Engineer: The target is a bacterial DUF86 domain-containing protein: MIAATPIRERLLEIEANARLLAELRATPVEAFVREPKVYKLAERCFQVAIECMIDVADHLIAERGWPRPESGHEALRTLGAQGVLPLSFAERIAPMAGLRNLLVHGYMAIDRRKLHSHLSRVEDFREFIRHVEAYLAASP

The starting nanobody, numbered sequentially along its chain: QVQLVESGGGLVQVGGSLRLSCVVSGSIDRIDAMGWYRQAPGKRREMVADIDSYGTTGYAGSVKGRFTISRDNAKKTSYLQMNNVKPEDTGVYYCRLFGDRIYWGQGTQVTVSS

The two are predicted to dock like this:
Amino acid sequence: MIAATPIRERLLEIEANARLLAELRATPVEAFVREPKVYKLAERCFQVAIECMIDVADHLIAERGWPRPESGHEALRTLGAQGVLPLSFAERIAPMAGLRNLLVHGYMAIDRRKLHSHLSRVEDFREFIRHVEAYLAASP
Amino acid sequence: QVQLVESGGGLVQVGGSLRLSCVVSGSIDRIDAMGWYRQAPGKRREMVADIDSYGTTGYAGSVKGRFTISRDNAKKTSYLQMNNVKPEDTGVYYCRLFGDRIYWGQGTQVTVSS
């Protein structure tokens, strides 16, 4: 039996940040790159949403006794291998662990135009939520 | 009600080929992907391949290069082409639908013989 409440709390956090990112996506790229209140909010929303996705993966891996991943990238791919996510989808989203690392460390200036282009990925967060919720419903 | 019906299983010789089909019937809100899993006796069910609504595919390493998944969106059907089959491919093959909930087919037996 999977303890679902901590996972669902993280899914709510992903949804909240994805909603903000969807609003920010409406911002024209030229306005986005010039306004720190906008691009810094987007950076934070991406960081939090991706961290929560990796946290969900780590919780499921631990609850199920699946092989311990060495990275957030591997944690997300494990969800595909274990059938929580489609394997094709897990492969598509695993690189988000790299984006989160760049946002957290700040060692390189984030290309603001490239960050804006990542706003098209809001549906990936929503798809992640759908798959995890479907998995939990099948595993009460 | 949503039902997944597999067909195409059976006996196949090592090195041979087999094609599995899975038809989705009924009304479903959303199909994010269709996939195939397999289970050998005494082992856990494992991912084989899946394909999303845009045609993007994922394969388990053990079948990559030998198996091909495809789908016909109009017929709500997925196909698993199994080429160059090996004894370890023996098992029950299950169709799975990734959507608003998890749906499984009843399974079709594939037996690889020498």

Analyst: All structures and outcomes here are computed predictions, untested by experiment.

Engineer: The first candidate makes two binder changes, Gly58Ala and Phe98Leu. Gly58 in CDR2 grazes the target's Leu87 and Ser88, while Phe98 in CDR3 packs against its Leu85, Pro86 and His131. What is the impact on binding?

Analyst: Negative, the predictions say, so the starting design remains the reference. No reliable pose emerges, and either change could be responsible.

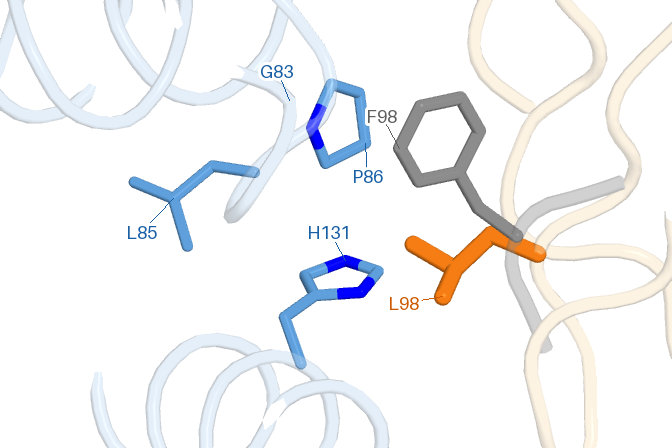
Phe98Leu overlaid on the reference pose near Leu85, Pro86 and His131, with the old side chain gray, the new orange and target residues blue. In every panel, a dashed line is a polar contact in that particular model; some don't hold up in repeat predictions, and the text doesn't count them.

Engineer: Take Arg96Lys with Phe98Met. Arg96 in CDR3 hydrogen-bonds to the backbone of the target's Gly83. Does the fit improve?

Analyst: No, predicted binding worsens, and the pose is uncertain. Lysine keeps the charge but has less reach, and methionine lacks the ring. Either could matter.

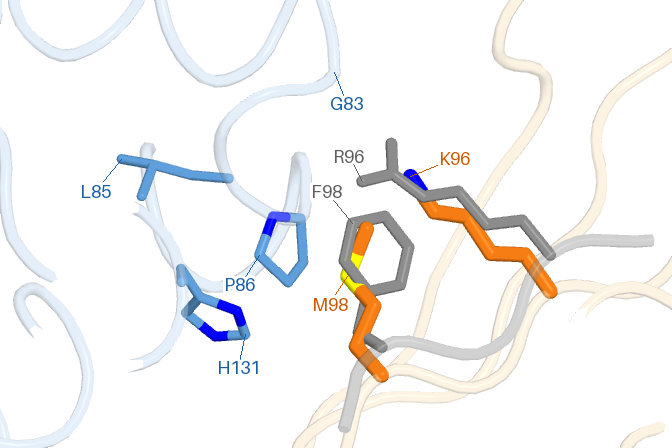
Arg96Lys and Phe98Met near the target's Gly83, Pro86 and His131.

Engineer: Now pair Phe98Met with Asp32Ser. Asp32 in CDR1 forms a salt bridge with the target's Arg130 and rests on His131, but lies near the like-charged Glu127. Does this match, exceed or fall short of the reference?

Analyst: It is predicted to fall short, with no dependable placement. Phe98Met is a shared suspect with the previous candidate, though serine's effect can't be separated.

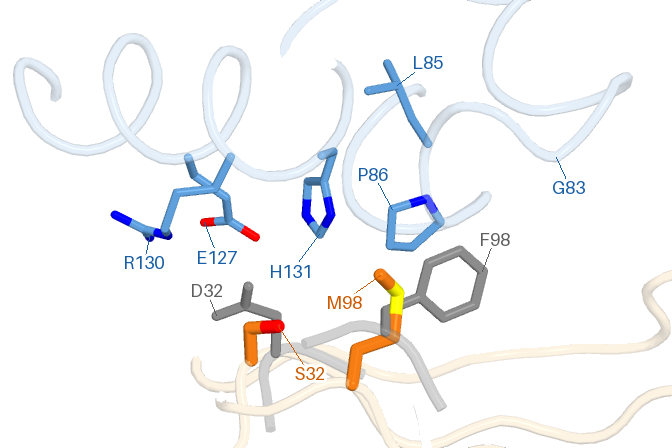
Asp32Ser and Phe98Met near the target's Glu127, Arg130 and His131.

Engineer: With Phe98Leu alone, replacing the ring against the target's Leu85, Pro86 and His131, does binding go down?

Analyst: Yes, predicted binding drops, and the pose becomes unreliable. Leucine is also hydrophobic, so this patch probably needs the ring's broad, flat surface.

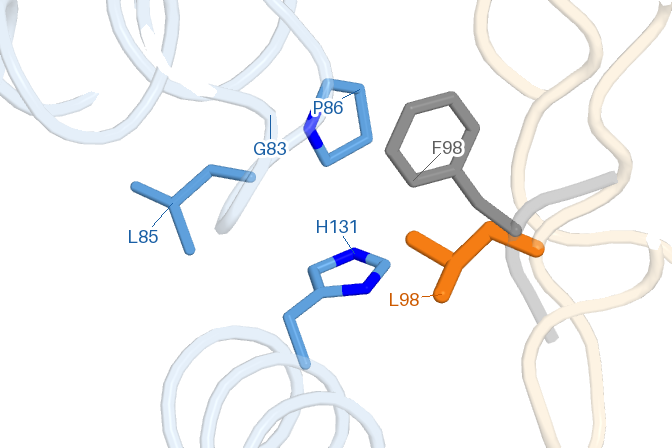
Phe98Leu overlaid on the reference pose beside the target's Leu85, Pro86 and His131.

Engineer: Consider Phe98Tyr with Ala33Thr. Ala33 in CDR1 sits against the target's Pro86. Does this retain less affinity?

Analyst: Yes, less is predicted, without a settled pose. The ring survives, but its added hydroxyl or the branched threonine may fit poorly around Pro86.

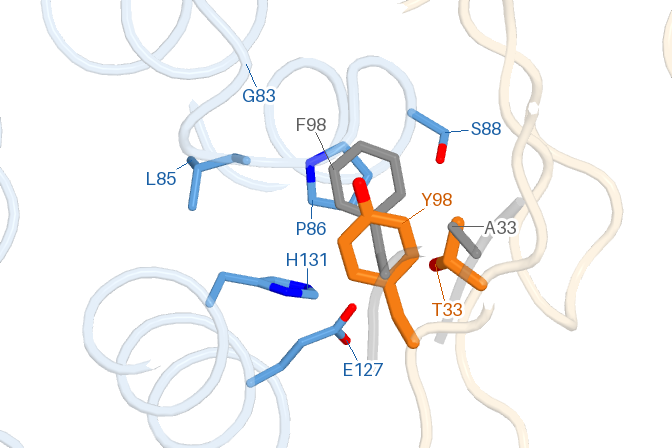
Ala33Thr and Phe98Tyr near the target's Pro86 and His131.

Engineer: Asp50 in CDR2 packs against the target's Pro86 and Leu87, and hydrogen-bonds to the Leu87 and Ser88 backbone and the Ser88 side chain. Would Asp50Tyr bind any differently?

Analyst: Yes, more weakly in the prediction, with no trustworthy pose. A short carboxylate suits exposed backbone NH groups at the start of a helix, and tyrosine probably can't reproduce those bonds.

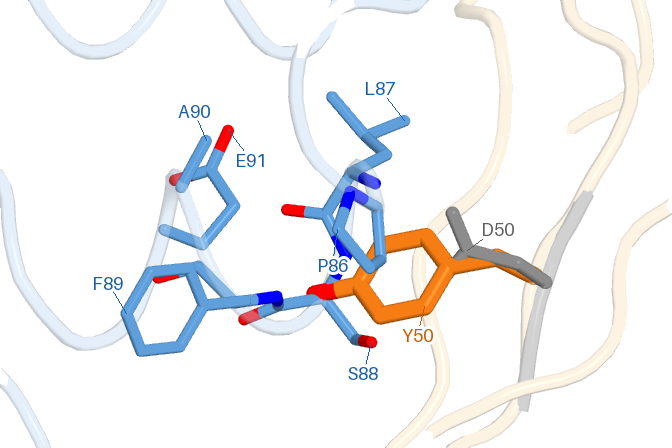
Asp50Tyr overlaid on the reference pose by the target's Pro86, Leu87 and Ser88.

Engineer: How do Asp50Glu and Arg96Leu, at two positions bonded to the target's backbone, affect binding?

Analyst: The predicted effect is negative, and the placement unclear. Glutamate may overshoot its partners, and leucine's side chain can't hydrogen-bond to Gly83. Their shares are unknown.

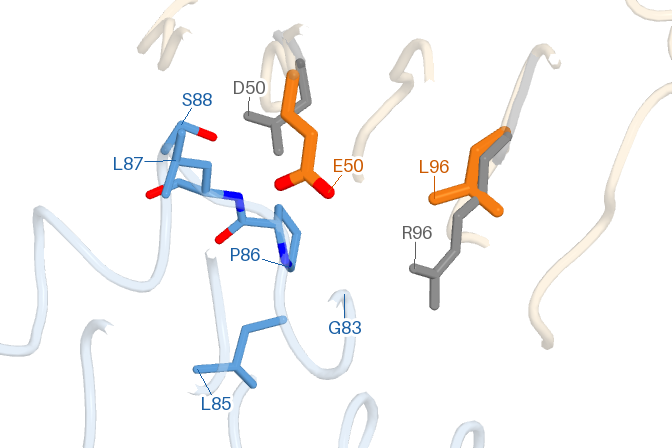
Asp50Glu and Arg96Leu overlaid on the reference pose near the target's Gly83, Leu87 and Ser88.

Engineer: Gly58 and Tyr59 in CDR2 both brush the target's Leu87. Do Gly58Tyr and Tyr59Asn improve complementarity?

Analyst: No, modelled binding worsens, and no clear pose forms. Such light contacts don't explain the loss.

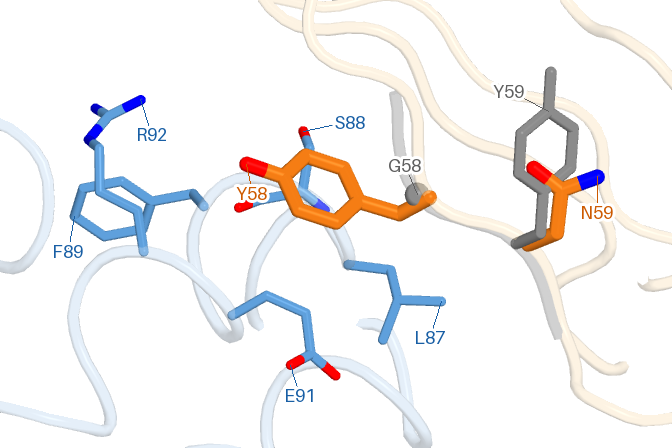
Gly58Tyr and Tyr59Asn overlaid on the reference pose near the target's Leu87 and Ser88.

Engineer: Ala33Phe and Arg96Tyr put rings where the binder meets the target's Pro86 and Gly83. How does that compare with the reference?

Analyst: It falls short in the prediction, with an uncertain pose. Phenylalanine may crowd Pro86, or tyrosine may miss arginine's backbone bond.

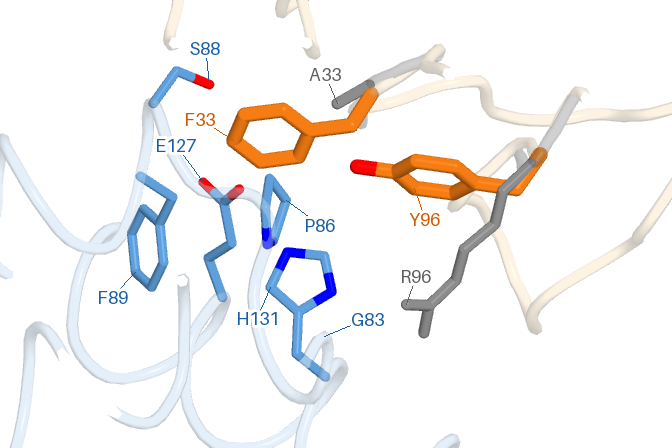
Ala33Phe and Arg96Tyr overlaid on the reference pose near the target's Gly83 and Pro86.

Engineer: Back beside the target's Leu87, does binding fall with Gly58Asn and Tyr59Met?

Analyst: Yes, it is predicted to fall, without a credible pose. Glycine may allow a close approach that any side chain hinders, but it is never changed alone.

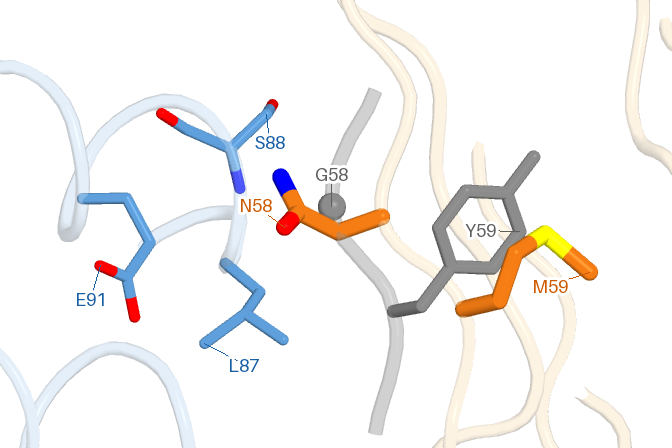
Gly58Asn and Tyr59Met near the target's Leu87 and Ser88.

Engineer: Arg30 in CDR1 lies against the target's Arg130 despite their like charges. Does Arg30Thr with Phe98Leu hold less affinity?

Analyst: Yes, predicted affinity is lower, and the pose unresolved. Phe98Leu is unfavorable by itself, so this says little about removing the repulsion.

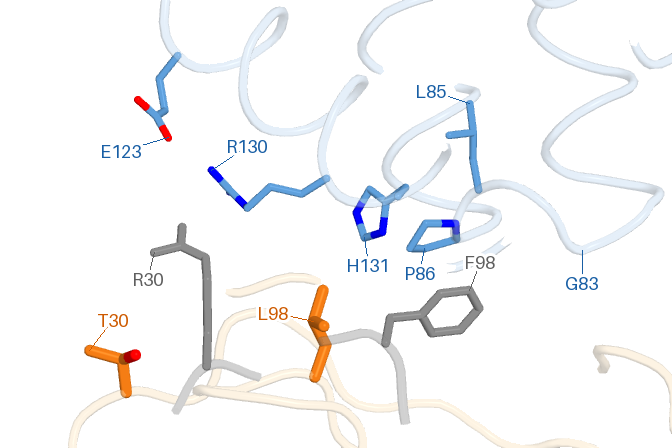
Arg30Thr and Phe98Leu near the target's Pro86, Arg130 and His131.

Engineer: Would Asp32Thr alone, replacing the acid beside the target's Glu127, Arg130 and His131, make a difference?

Analyst: Yes, predicted binding is stronger, and this becomes the reference. Thr32 loses the salt bridge and only skims Glu127 and His131, while the binder's Ile102 gains contact with the target's Ala138. That contact and relief from Glu127's repulsion may outweigh the loss.

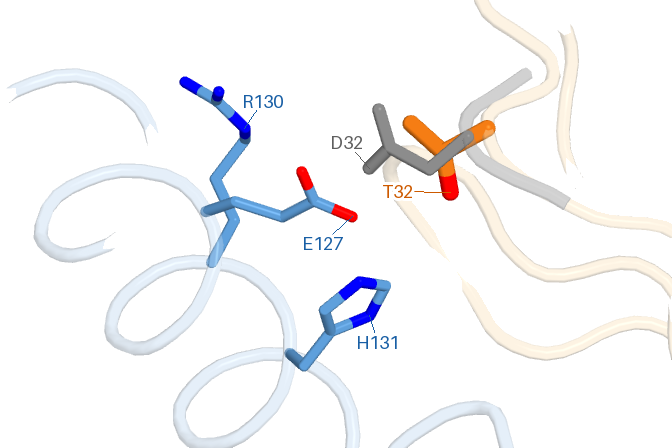
Asp32Thr beside the target's Glu127, Arg130 and His131.

Engineer: In CDR3, Gly99 grazes the target's Ala134, and Ile102 packs against Ala138. What impact do Gly99Ile and Ile102Tyr have?

Analyst: A strongly negative one is predicted, with no reliable pose. Both add bulk, which may hold the loop off the helix, and losing glycine could also strain the loop.

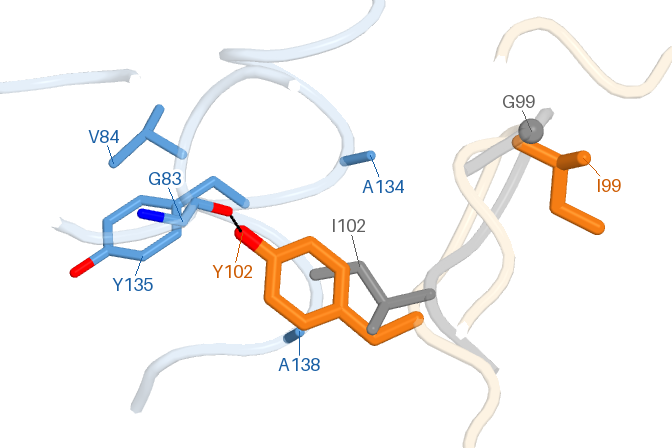
Gly99Ile and Ile102Tyr near the target's Ala134, Tyr135 and Ala138.

Engineer: Next are Ile31Leu and Thr32Asp in CDR1. Ile31 has no consistent target contact, and Thr32 skims the target's Glu127 and His131. Does the fit improve?

Analyst: Yes, predicted binding improves, and both changes enter the reference. Asp32 regains its salt bridge to Arg130, while Leu31 has no lasting contact either. Only Leu31 distinguishes this from the starting design, so it seems to help indirectly, perhaps by shaping the loop. The contacts don't show how.

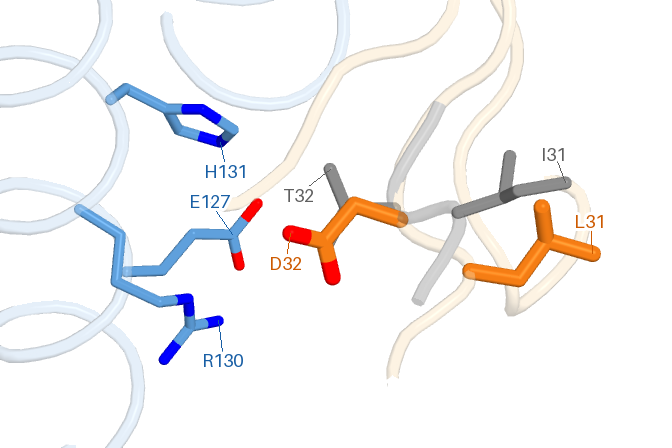
Ile31Leu and Thr32Asp near the target's Glu127, Arg130 and His131.

Engineer: Asp52 in CDR2 forms a salt bridge with the target's Arg92, and Arg101 in CDR3 brushes its Ala134. Where do Asp52Asn and Arg101Phe stand against the reference?

Analyst: Far short of it in the prediction, with no settled placement. Neutral asparagine can't form the salt bridge, a plausible cause, though Phe101 may contribute.

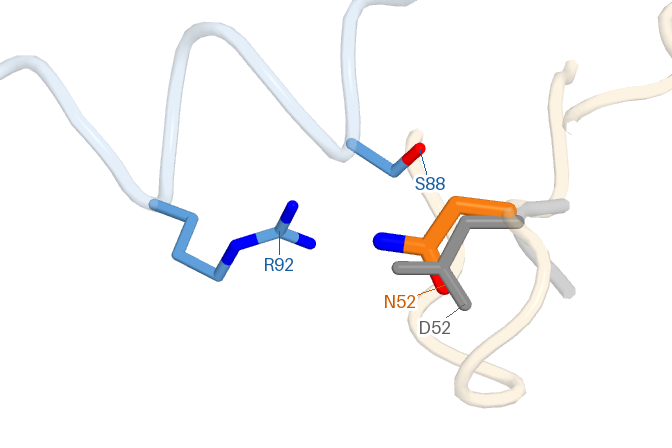
Asp52Asn overlaid on the reference pose near the target's Ser88 and Arg92.

Engineer: Asp50Asn alters the hydrogen-bond partner of the target's Leu87 and Ser88, and Thr56Phe replaces a CDR2 residue just touching Ser88. Does binding go down?

Analyst: Yes, predicted binding drops sharply, and the pose is doubtful. Asparagine trades an accepting oxygen for a donor and loses the charge, which may weaken the bonds. The bulky Phe56 could also interfere.

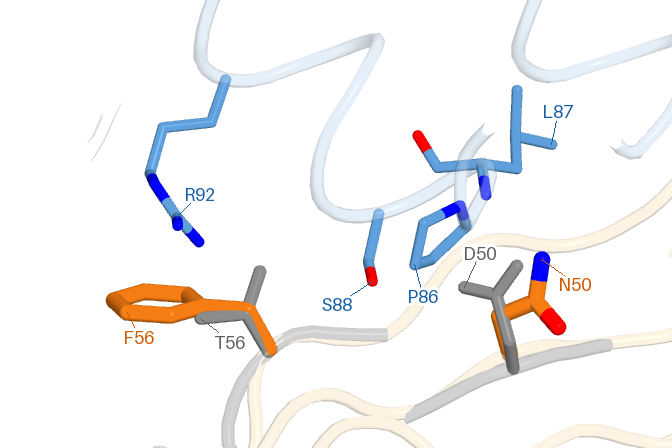
Asp50Asn and Thr56Phe overlaid on the reference pose near the target's Leu87 and Ser88.

Engineer: Does Asp50Arg alone, at that same contact with the target's Pro86, Leu87 and Ser88, retain less affinity?

Analyst: Yes, far less is predicted, with no convincing pose. A long, positive donor seems ill suited to backbone NH groups. Together, the variants here suggest a need for both aspartate's size and its charge.

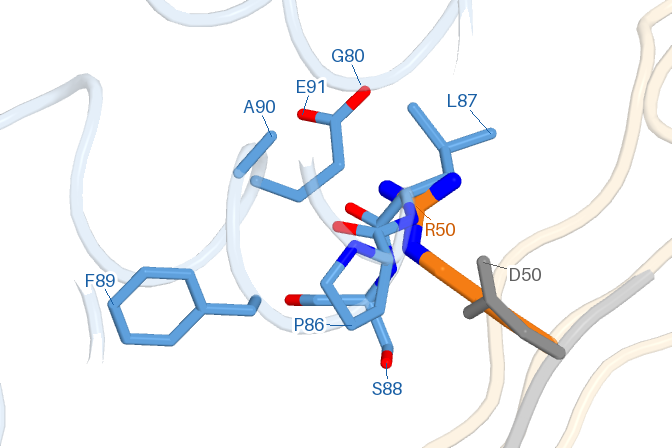
Asp50Arg overlaid on the reference pose by the target's Pro86, Leu87 and Ser88.

Engineer: In CDR3, Asp100 lightly touches the target's Arg130 and Ala134, while Ile102 rests on Ala134 and Ala138. Would Asp100Leu with Ile102Val bind differently?

Analyst: Yes, much more strongly by prediction, and both are carried forward. Leu100 packs against Arg130, probably along its nonpolar stem, and the smaller Val102 keeps both alanine contacts. The new packing may explain the gain, but neither change is isolated.

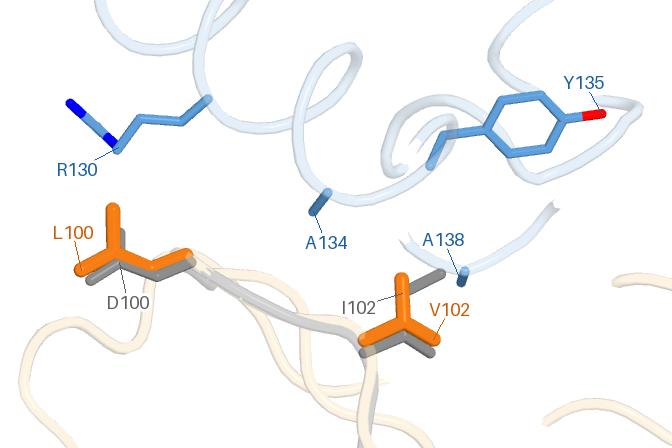
Asp100Leu and Ile102Val against the target's Arg130, Ala134 and Ala138.

Engineer: Which design is best overall?

Analyst: That one, carrying Ile31Leu, Asp100Leu and Ile102Val. It has a confidently modelled interface and is predicted to bind far better than the start: QVQLVESGGGLVQVGGSLRLSCVVSGSIDRLDAMGWYRQAPGKRREMVADIDSYGTTGYAGSVKGRFTISRDNAKKTSYLQMNNVKPEDTGVYYCRLFGLRVYWGQGTQVTVSS

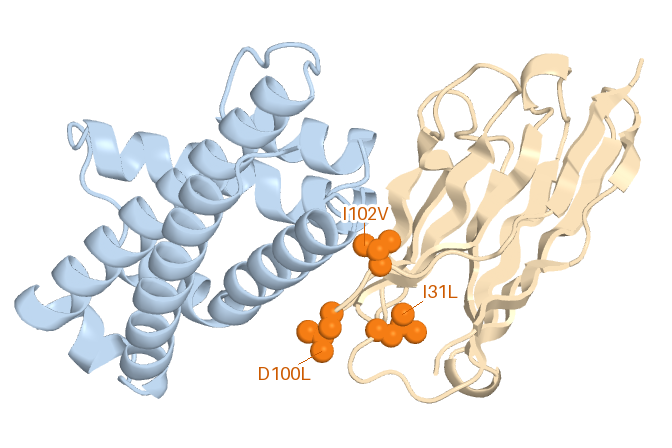
The final complex, with the target pale blue, the binder pale orange and side chains that differ from the start as orange spheres.

Engineer: What does this target want from a binder?

Analyst: The predictions most clearly favor binder Asp50, a short acid bonding to the target's Leu87 and Ser88, and Phe98, a ring against its Leu85, Pro86 and His131. With less certainty, they favor keeping Arg96 for the target's Gly83 backbone, Asp52 for its Arg92 and a small Ala33 by its Pro86. The unchanged framework residues Tyr37 and Met47 pack against the target's Gly83 and Leu87.

Along the target's helix from Glu127 to Ala138, they favor the moderate hydrophobic pair Leu100 and Val102. Binder position 32 accepts aspartate or threonine, and Leu31 appears to help indirectly. They disfavor replacing Asp50 or Phe98 and, on evidence from paired changes only, replacing Gly58 or adding bulk at 99 and 102.